# Mutational analysis of a minibinder against a Xanthomonadales putative glycosyltransferase

The target was an ELM1/GtrOC1 family putative glycosyltransferase from Xanthomonadales, or possibly one domain of it.

Target sequence: MRKCRVCGTGGGGDVDHGWVITDGAAGNERQALALAEALRIEARVLRLAPRAPWAWLAPRLALGGRLALAPAERAAFAPPWPQLAIGCGRAAALCTRLLRTLSGGRTFCVQILDPRIDTRHWDVVIAPQHDGLAGANVLTP

Starting binder sequence: DDDEFREFAREALEEDSDSDAVRKELEYALEEVDKVFEEVEEEEDEEKKEEKKKILREFKKALEYILERLED

In silico complex, binder last:
Amino acid sequence: MRKCRVCGTGGGGDVDHGWVITDGAAGNERQALALAEALRIEARVLRLAPRAPWAWLAPRLALGGRLALAPAERAAFAPPWPQLAIGCGRAAALCTRLLRTLSGGRTFCVQILDPRIDTRHWDVVIAPQHDGLAGANVLTP
Amino acid sequence: DDDEFREFAREALEEDSDSDAVRKELEYALEEVDKVFEEVEEEEDEEKKEEKKKILREFKKALEYILERLED
């Protein structure tokens, strides 16, 4: 019964809804959905994979924006942007990085697993402690 | 497509807000492209290998073009 205190009671700016972005791999999706459930977020699942060559470089190169996605995926990866997005895995890291930029910082972007680039591209990064990843926005469960 | 890589390069040069950061990202991307090139050389399917190499060569050209145009 307990609700997230950030969600507020009615009105605009609802944080009860969000996106879960993955490449469709079961492990990635399970981790991202588990976090959404723990936060009591109703998740829209987007399975996105950047196209070559962005896929081979993800998440290092964001130049080109939505061009990194195939046309069919661009239709799903479009406004209105959510207040919260949770990604897990390398392909999702590019998408959540892009989402934060495209939304002008309005989407709170959480990335699960070490993206292997500067974590300041996201609002929060969640990575295992044994990875040794450090930063003000890094959570190690 | 080749047309999309040219469009990508043109747009990148027009949206110059922090050229030092973009330069560093491009340099990292070029290093990673070279690593991917090495991995592609291990591909046993000759047709797949050549197809991937063509994509890598065109993408690398676009990255180098952007990087060169960012210099004073």

All structures and effects were computational predictions, and none was confirmed by experiment.

## Step 1

The Ala29→Ser + Ile55→Glu + Phe59→Tyr variant was predicted to bind the target less avidly than the parent sequence, here the starting design. In binder helix 3, Ile55 had rested on target Pro53 and Trp56, and Phe59 on target Pro53, Leu57 and Leu61. Ala29, in helix 2, had grazed target Leu57. The variant could not be placed reliably, possibly because all three mutations added polarity against a nonpolar surface.

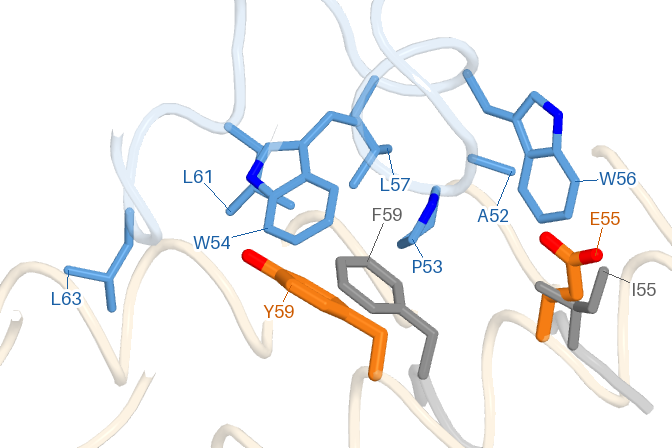
Phe59→Tyr and Ile55→Glu near target Pro53, Trp56, Leu57 and Leu61, with old side chains in gray, new ones in orange and target residues in blue. Here and below, any dashes link polar atoms that lie close in one sampled model; only those that persist from model to model count as bonds in the text.

## Step 2

In the Ala29→Ser + Glu42→Lys + Ile55→Glu variant, predicted recognition of the target was poorer, and its position was uncertain. Glu42, in binder helix 2, had made no lasting contact. Keeping binder Phe59 was not enough, which suggested a cost from Ser29 or from the charge of Glu55 beside target Pro53 and Trp56.

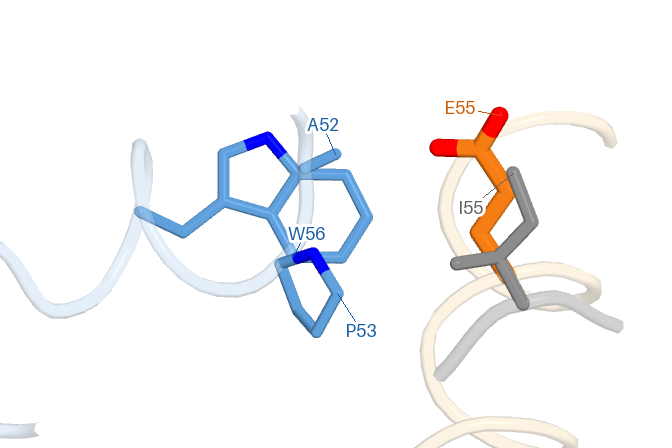
Ile55→Glu beside target Ala52, Pro53 and Trp56.

## Step 3

Glu25→Ala + Ile55→Val in the binder weakened predicted binding, and no dependable complex emerged. Alanine removed the helix 2 carboxylate that had formed a salt bridge with target Arg97, while valine offered less bulk to target Pro53 and Trp56. Either loss could have been responsible.

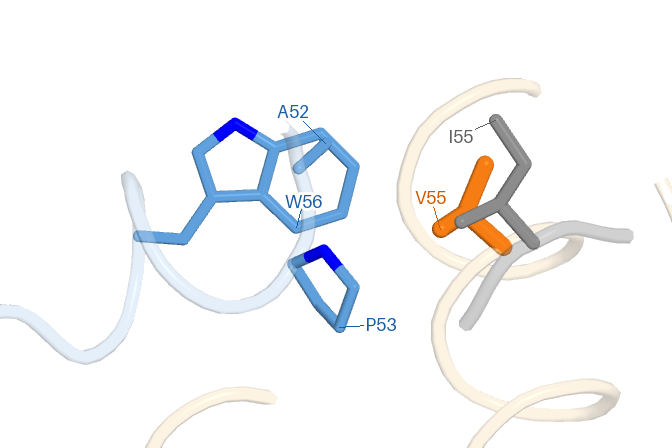
Ile55→Val with target Ala52, Pro53 and Trp56.

## Step 4

With Phe8→Tyr + Leu56→Glu, modelled binding got worse, so the starting design remained the parent sequence. Phe8, in binder helix 1, had lain against target Trp54, Leu63 and Gly64, and binder Leu56, in helix 3, against target Trp56. The new contacts were unresolved, but burying a hydroxyl or carboxylate without a polar partner is generally costly.

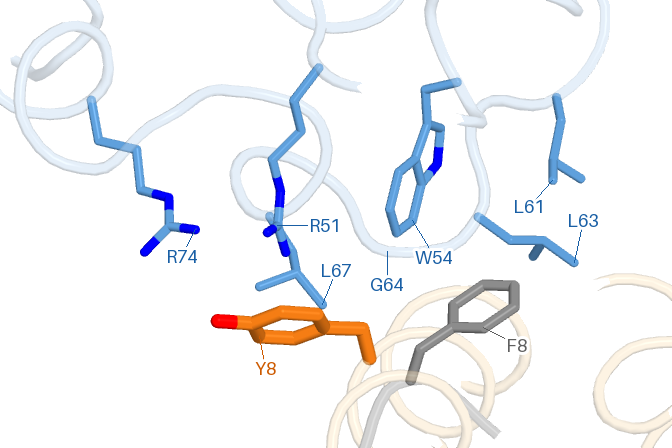
Phe8→Tyr, overlaid on the parent pose, near target Trp54, Leu63 and Gly64.

## Step 5

The Glu4→Gln + Ile55→Leu variant was expected to bind more avidly than the parent sequence, and both mutations were carried forward. Binder Leu55 stayed against target Trp56 and touched Ala52 in place of Pro53. Gln4, in helix 1, gave up a salt bridge with target Arg51. Elsewhere, binder Glu25 traded its bridge with target Arg97 for packing and a backbone hydrogen bond at target Leu63. Leucine branches farther from the backbone than isoleucine and may have fitted better, although neither mutation was tested alone.

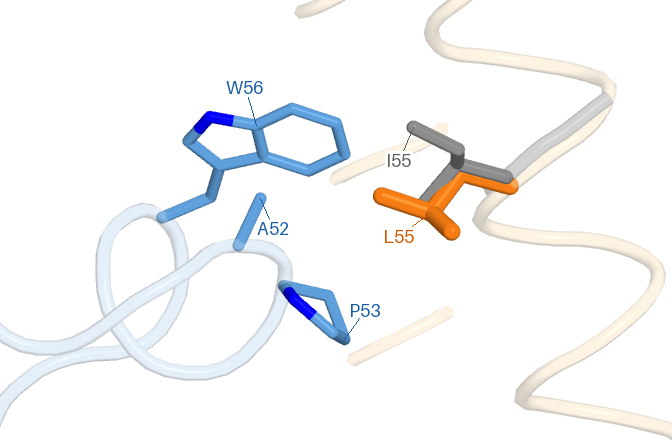
Ile55→Leu next to target Ala52, Pro53 and Trp56.

## Step 6

In the Glu25→Gln + Phe59→Tyr variant, computed recognition was far poorer than in the new parent sequence. Binder Glu25 had hydrogen-bonded to the backbone of target Ala62 and Leu63, and binder Phe59 had sat among target Pro53, Trp54 and Leu61. The tyrosine hydroxyl may have been unwelcome in that nonpolar site, but no reliable structure was obtained to show it.

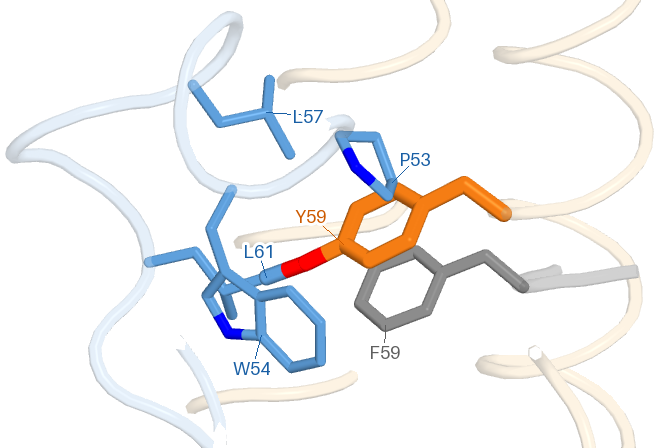
Phe59→Tyr among target Pro53, Trp54, Leu57 and Leu61.

## Step 7

Phe8→Leu + Phe59→Val greatly weakened predicted binding and left the binder's placement unclear. The two binder rings had both contacted target Trp54, with Phe8 also reaching target Leu63 and Gly64, and Phe59 target Pro53 and Leu61. Both replacements were nonpolar, so size or aromatic shape probably mattered at one or both positions.

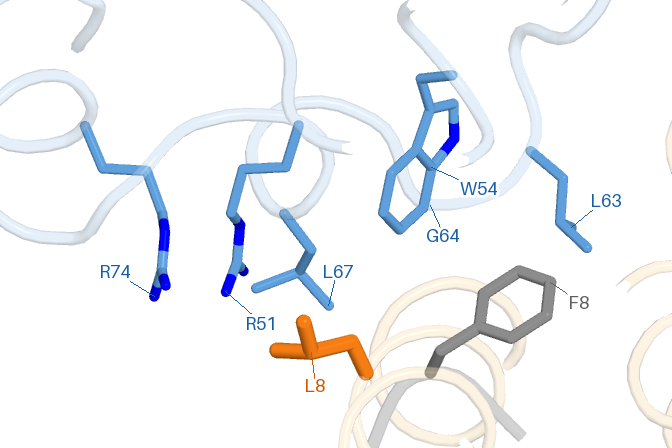
Phe8→Leu near target Trp54, Leu63 and Gly64.

## Step 8

For Glu7→Lys + Leu55→Ala + Phe59→Asn, modelled binding got much worse, with no well-defined complex. Binder Glu7, in helix 1, had leaned on target Leu67. The helix 3 mutations removed much of the hydrocarbon that had covered target Ala52, Pro53, Trp54, Trp56 and Leu61. That loss was a plausible cause, though inseparable from the charge reversal.

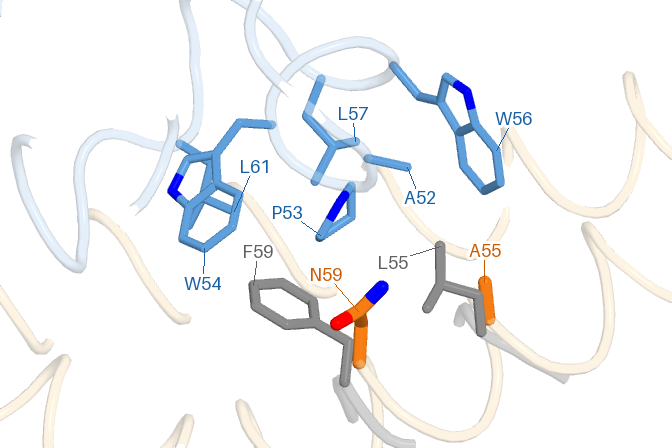
Phe59→Asn and Leu55→Ala with target Ala52, Pro53, Trp54, Trp56 and Leu61.

## Step 9

The Glu7→Ala + Val33→Thr variant was predicted to bind far less avidly than the parent sequence, and its orientation was unsettled. Alanine shortened the binder side chain that had met target Leu67. Threonine added a hydroxyl in helix 2, where Val33 had only brushed target Leu57. These modest contacts did not explain so large a decline.

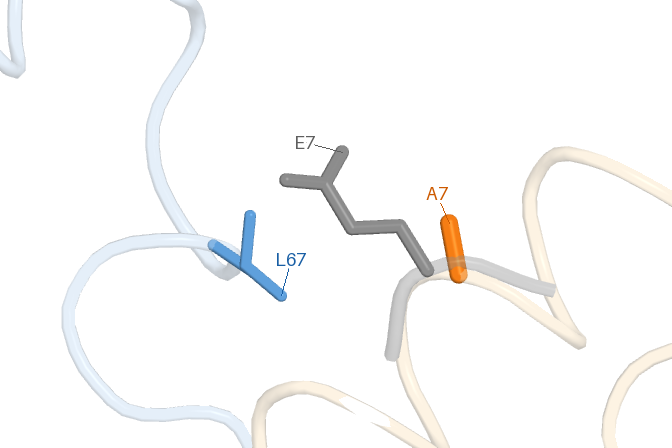
Glu7→Ala, superimposed on the parent pose, beside target Leu67.

## Step 10

In the Glu7→Ala + Glu11→Asp variant, predicted recognition was poorer. Both glutamates of binder helix 1 had touched target Leu67, presumably through their methylene groups. Shorter side chains may have fallen short of it, although the variant's geometry was too uncertain to tell.

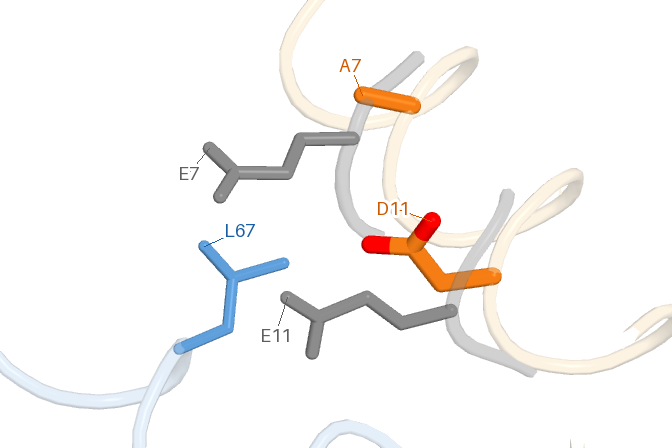
Glu11→Asp and Glu7→Ala near target Leu67.

## Step 11

Lys52→Trp + Leu55→Asp in binder helix 3 sharply weakened computed binding and gave no trustworthy arrangement. Both original residues had pressed against target Trp56, and Leu55 also against target Ala52. A short, charged aspartate was probably a poor partner for the indole ring, and the added tryptophan may have crowded it.

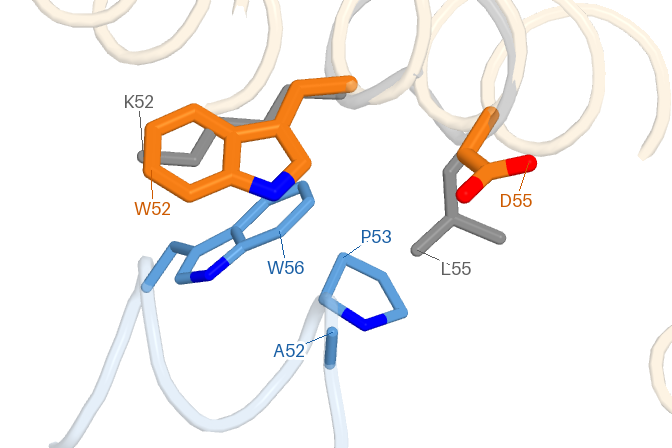
Leu55→Asp and Lys52→Trp, overlaid on the parent pose, with target Ala52, Pro53 and Trp56.

## Step 12

With Ala12→Ser + Val33→Met, predicted binding got better, and this variant became the parent sequence. Ser12, in binder helix 1, met target Leu63, whereas alanine had made no consistent contact. The longer, flexible Met33 turned a glancing contact with target Leu57 into packing.

Binder Val22 also reached target Leu63, and the binder's own Leu63 reached target Leu61. Binder Glu25 regained its bridge with target Arg97 while losing its packing against target Leu63. Fuller coverage of the target leucines may have explained the gain, which could not be assigned to either mutation.

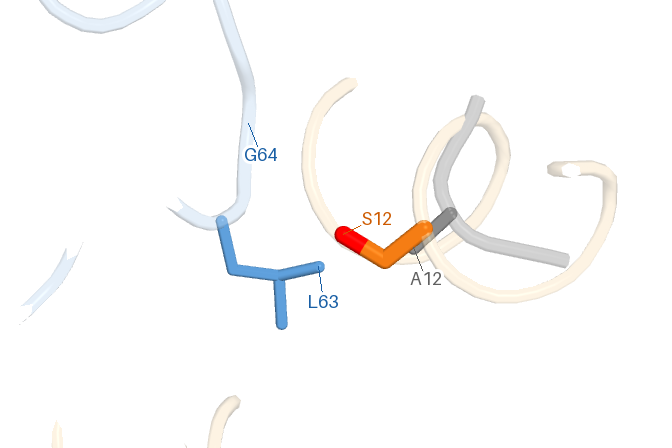
Ala12→Ser beside target Leu63 and Gly64.

## Step 13

The Glu25→Gln + Ala29→Ser variant was expected to bind far less avidly than the parent sequence and could not be positioned with confidence. Glutamine removed the charge paired with target Arg97, and serine put a hydroxyl where binder Ala29 had contacted target Leu61. Ser29 had also accompanied the declines in steps 1 and 2, which made it a suspect without isolating it.

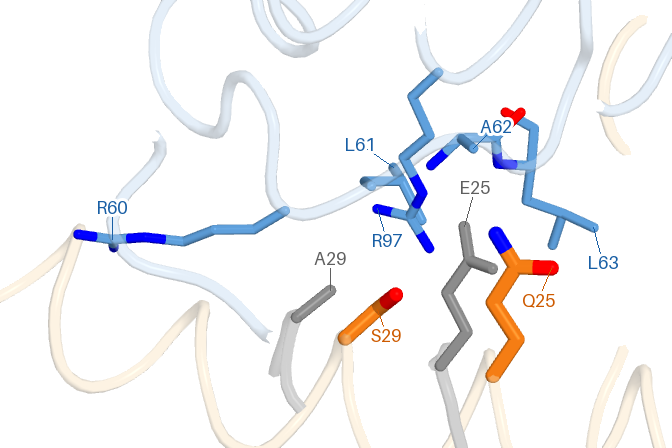
Glu25→Gln and Ala29→Ser near target Leu61, Ala62, Leu63 and Arg97.

## Step 14

When Glu25→Gln + Phe59→Tyr was repeated on the current parent sequence, modelled recognition was again far poorer, with no clear binding mode. Binder Phe59 had been nestled among target Pro53, Trp54, Leu57 and Leu61, and binder Glu25 had engaged target Arg97 and the backbone of Ala62 and Leu63. The packing added in step 12 apparently did not offset the changes at these sites.

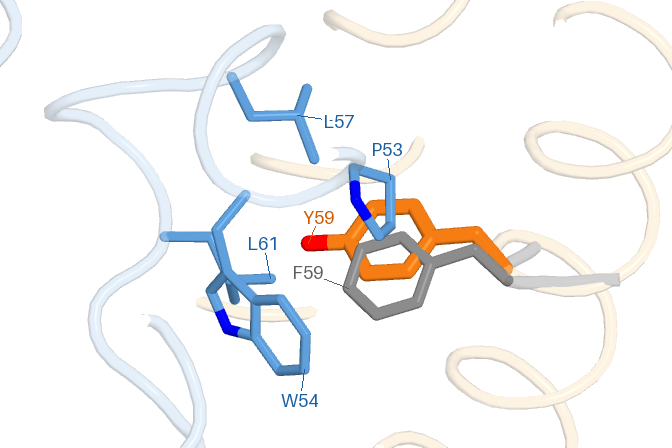
Phe59→Tyr, superimposed on the parent pose, with target Pro53, Trp54, Leu57 and Leu61.

## Step 15

Phe8→Leu + Glu11→Asp in binder helix 1 greatly weakened predicted binding. Leu8 still touched target Trp54 and Leu63 but no longer reached Gly64, and Asp11 lost a marginal contact with target Leu67. Together with step 7, this suggested that leucine could not replace the broad phenyl ring, although Asp11 had also featured in the decline at step 10.

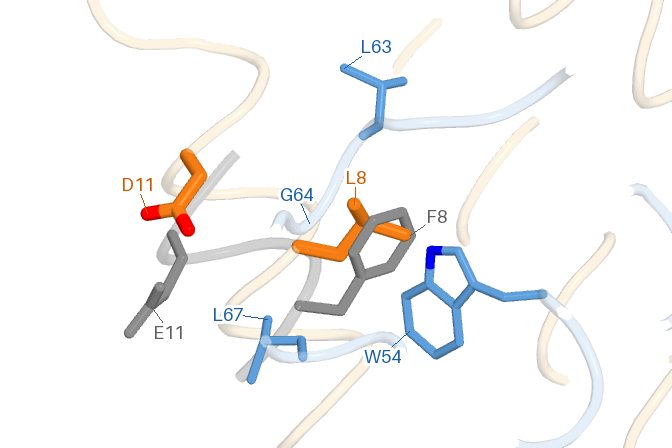
Phe8→Leu and Glu11→Asp with target Trp54, Leu63, Gly64 and Leu67.

## Step 16

For Lys24→Glu + Glu25→Gln + Tyr28→Asp, computed binding got better, and all three helix 2 mutations were retained. Binder Asp28 formed a salt bridge with target Arg60, against which tyrosine had only packed. Binder Gln25 lost the bridge to target Arg97 but kept the hydrogen bonds to the backbone of target Ala62 and Leu63. Binder position 24 had no stable contact before or after.

The new charge pair was a plausible source of the gain. Glutamine was tolerated here, which pointed toward its companion mutations in steps 6, 13 and 14, unless the new acidic residues compensated for it.

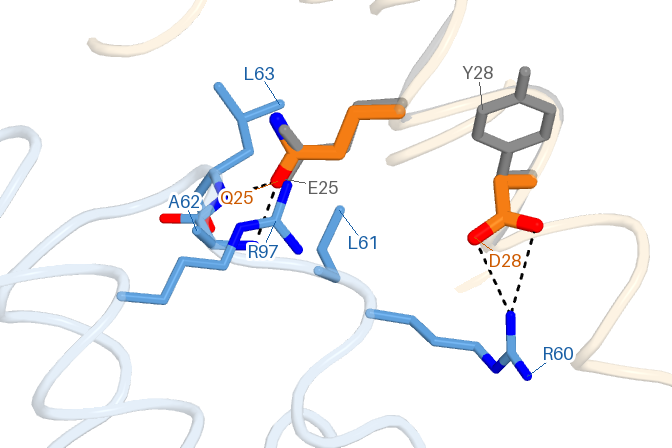
Glu25→Gln and Tyr28→Asp near target Arg60, Ala62, Leu63 and Arg97.

## Step 17

The Asp16→Thr + Ala21→Asp variant was predicted to bind more avidly than the parent sequence and replaced it. Neither binder position 16, in a loop, nor position 21, in helix 2, touched the target consistently before or after mutation. Direct contacts therefore did not account for the improvement.

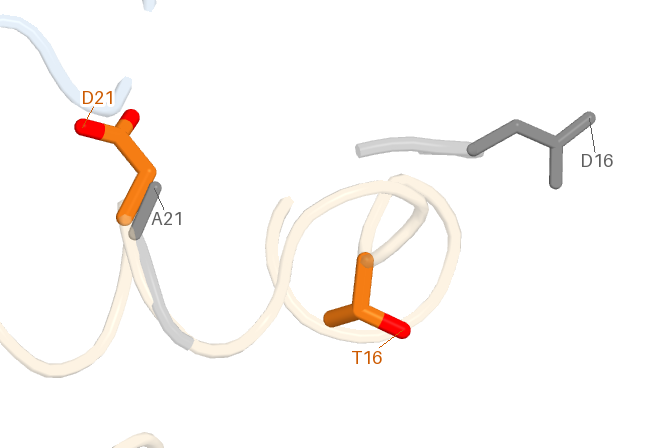
Ala21→Asp and Asp16→Thr, with no target residue near enough to be drawn.

## Step 18

In the Lys52→Arg + Leu55→Glu variant, predicted recognition was far poorer, and the parent sequence was kept. Both new binder residues still contacted target Trp56, but Glu55 lost the contacts that leucine had made with target Ala52 and Pro53. As in steps 1, 2 and 11, an acidic residue seemed ill suited to this nonpolar site, though a contribution from Arg52 was not excluded.

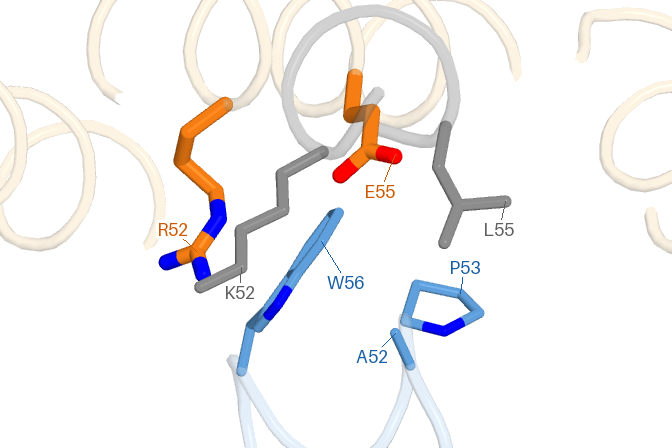
Leu55→Glu and Lys52→Arg beside target Ala52, Pro53 and Trp56.

## Final design and target preferences

The best design arose in step 17 and was predicted to bind far better than the start, with a confidently modelled interface. It carried Glu4→Gln + Ala12→Ser + Asp16→Thr + Ala21→Asp + Lys24→Glu + Glu25→Gln + Tyr28→Asp + Val33→Met + Ile55→Leu.

Final binder sequence: DDDQFREFARESLEETSDSDDVREQLEDALEEMDKVFEEVEEEEDEEKKEEKKKLLREFKKALEYILERLED

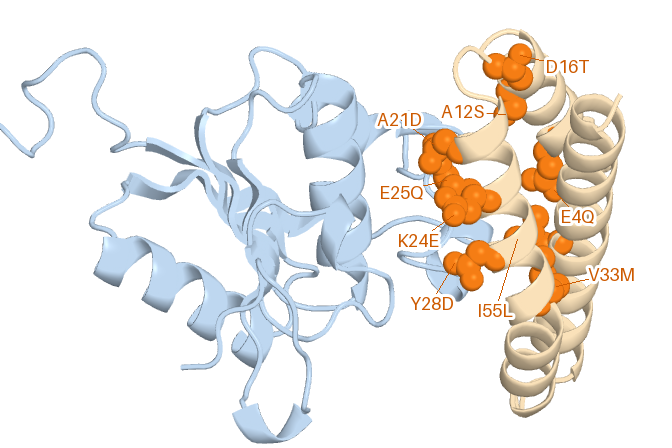
The whole final complex, with the target in pale blue, the binder in pale orange and side chains that differ from the start as orange spheres.

Because every step combined mutations, preferences at single positions remained inferences. The predictions favored a nonpolar center built on binder Phe5, Phe8 and Phe59, which together covered target Pro53, Trp54, Leu57, Leu61 and Leu63. They also favored leucine at binder position 55, which joined Val36, Lys52 and Leu56 around target Trp56. Binder Ser12, Val22 and Leu26 met target Leu63, while binder Ala29 and Leu63 met target Leu61. Binder Met33 arrived with an improvement but was not among the final contacts.

Around this center, the predictions favored a hydrogen-bonding glutamine or glutamate at binder position 25, facing the backbone of target Ala62 and Leu63. Acidic residues suited the nearby arginines: in the final model, binder Asp28 and Glu32 paired with target Arg60, and binder Glu24 with target Arg120. The original salt bridges to target Arg51 and Arg97 were dispensable.

The predictions disfavored combinations that replaced binder Phe8 or Phe59, even with tyrosine, or that put small or acidic residues at position 55 or glutamate at 56. The same held for those that added hydroxyls at binder positions 29 or 33 or shortened Glu7 or Glu11.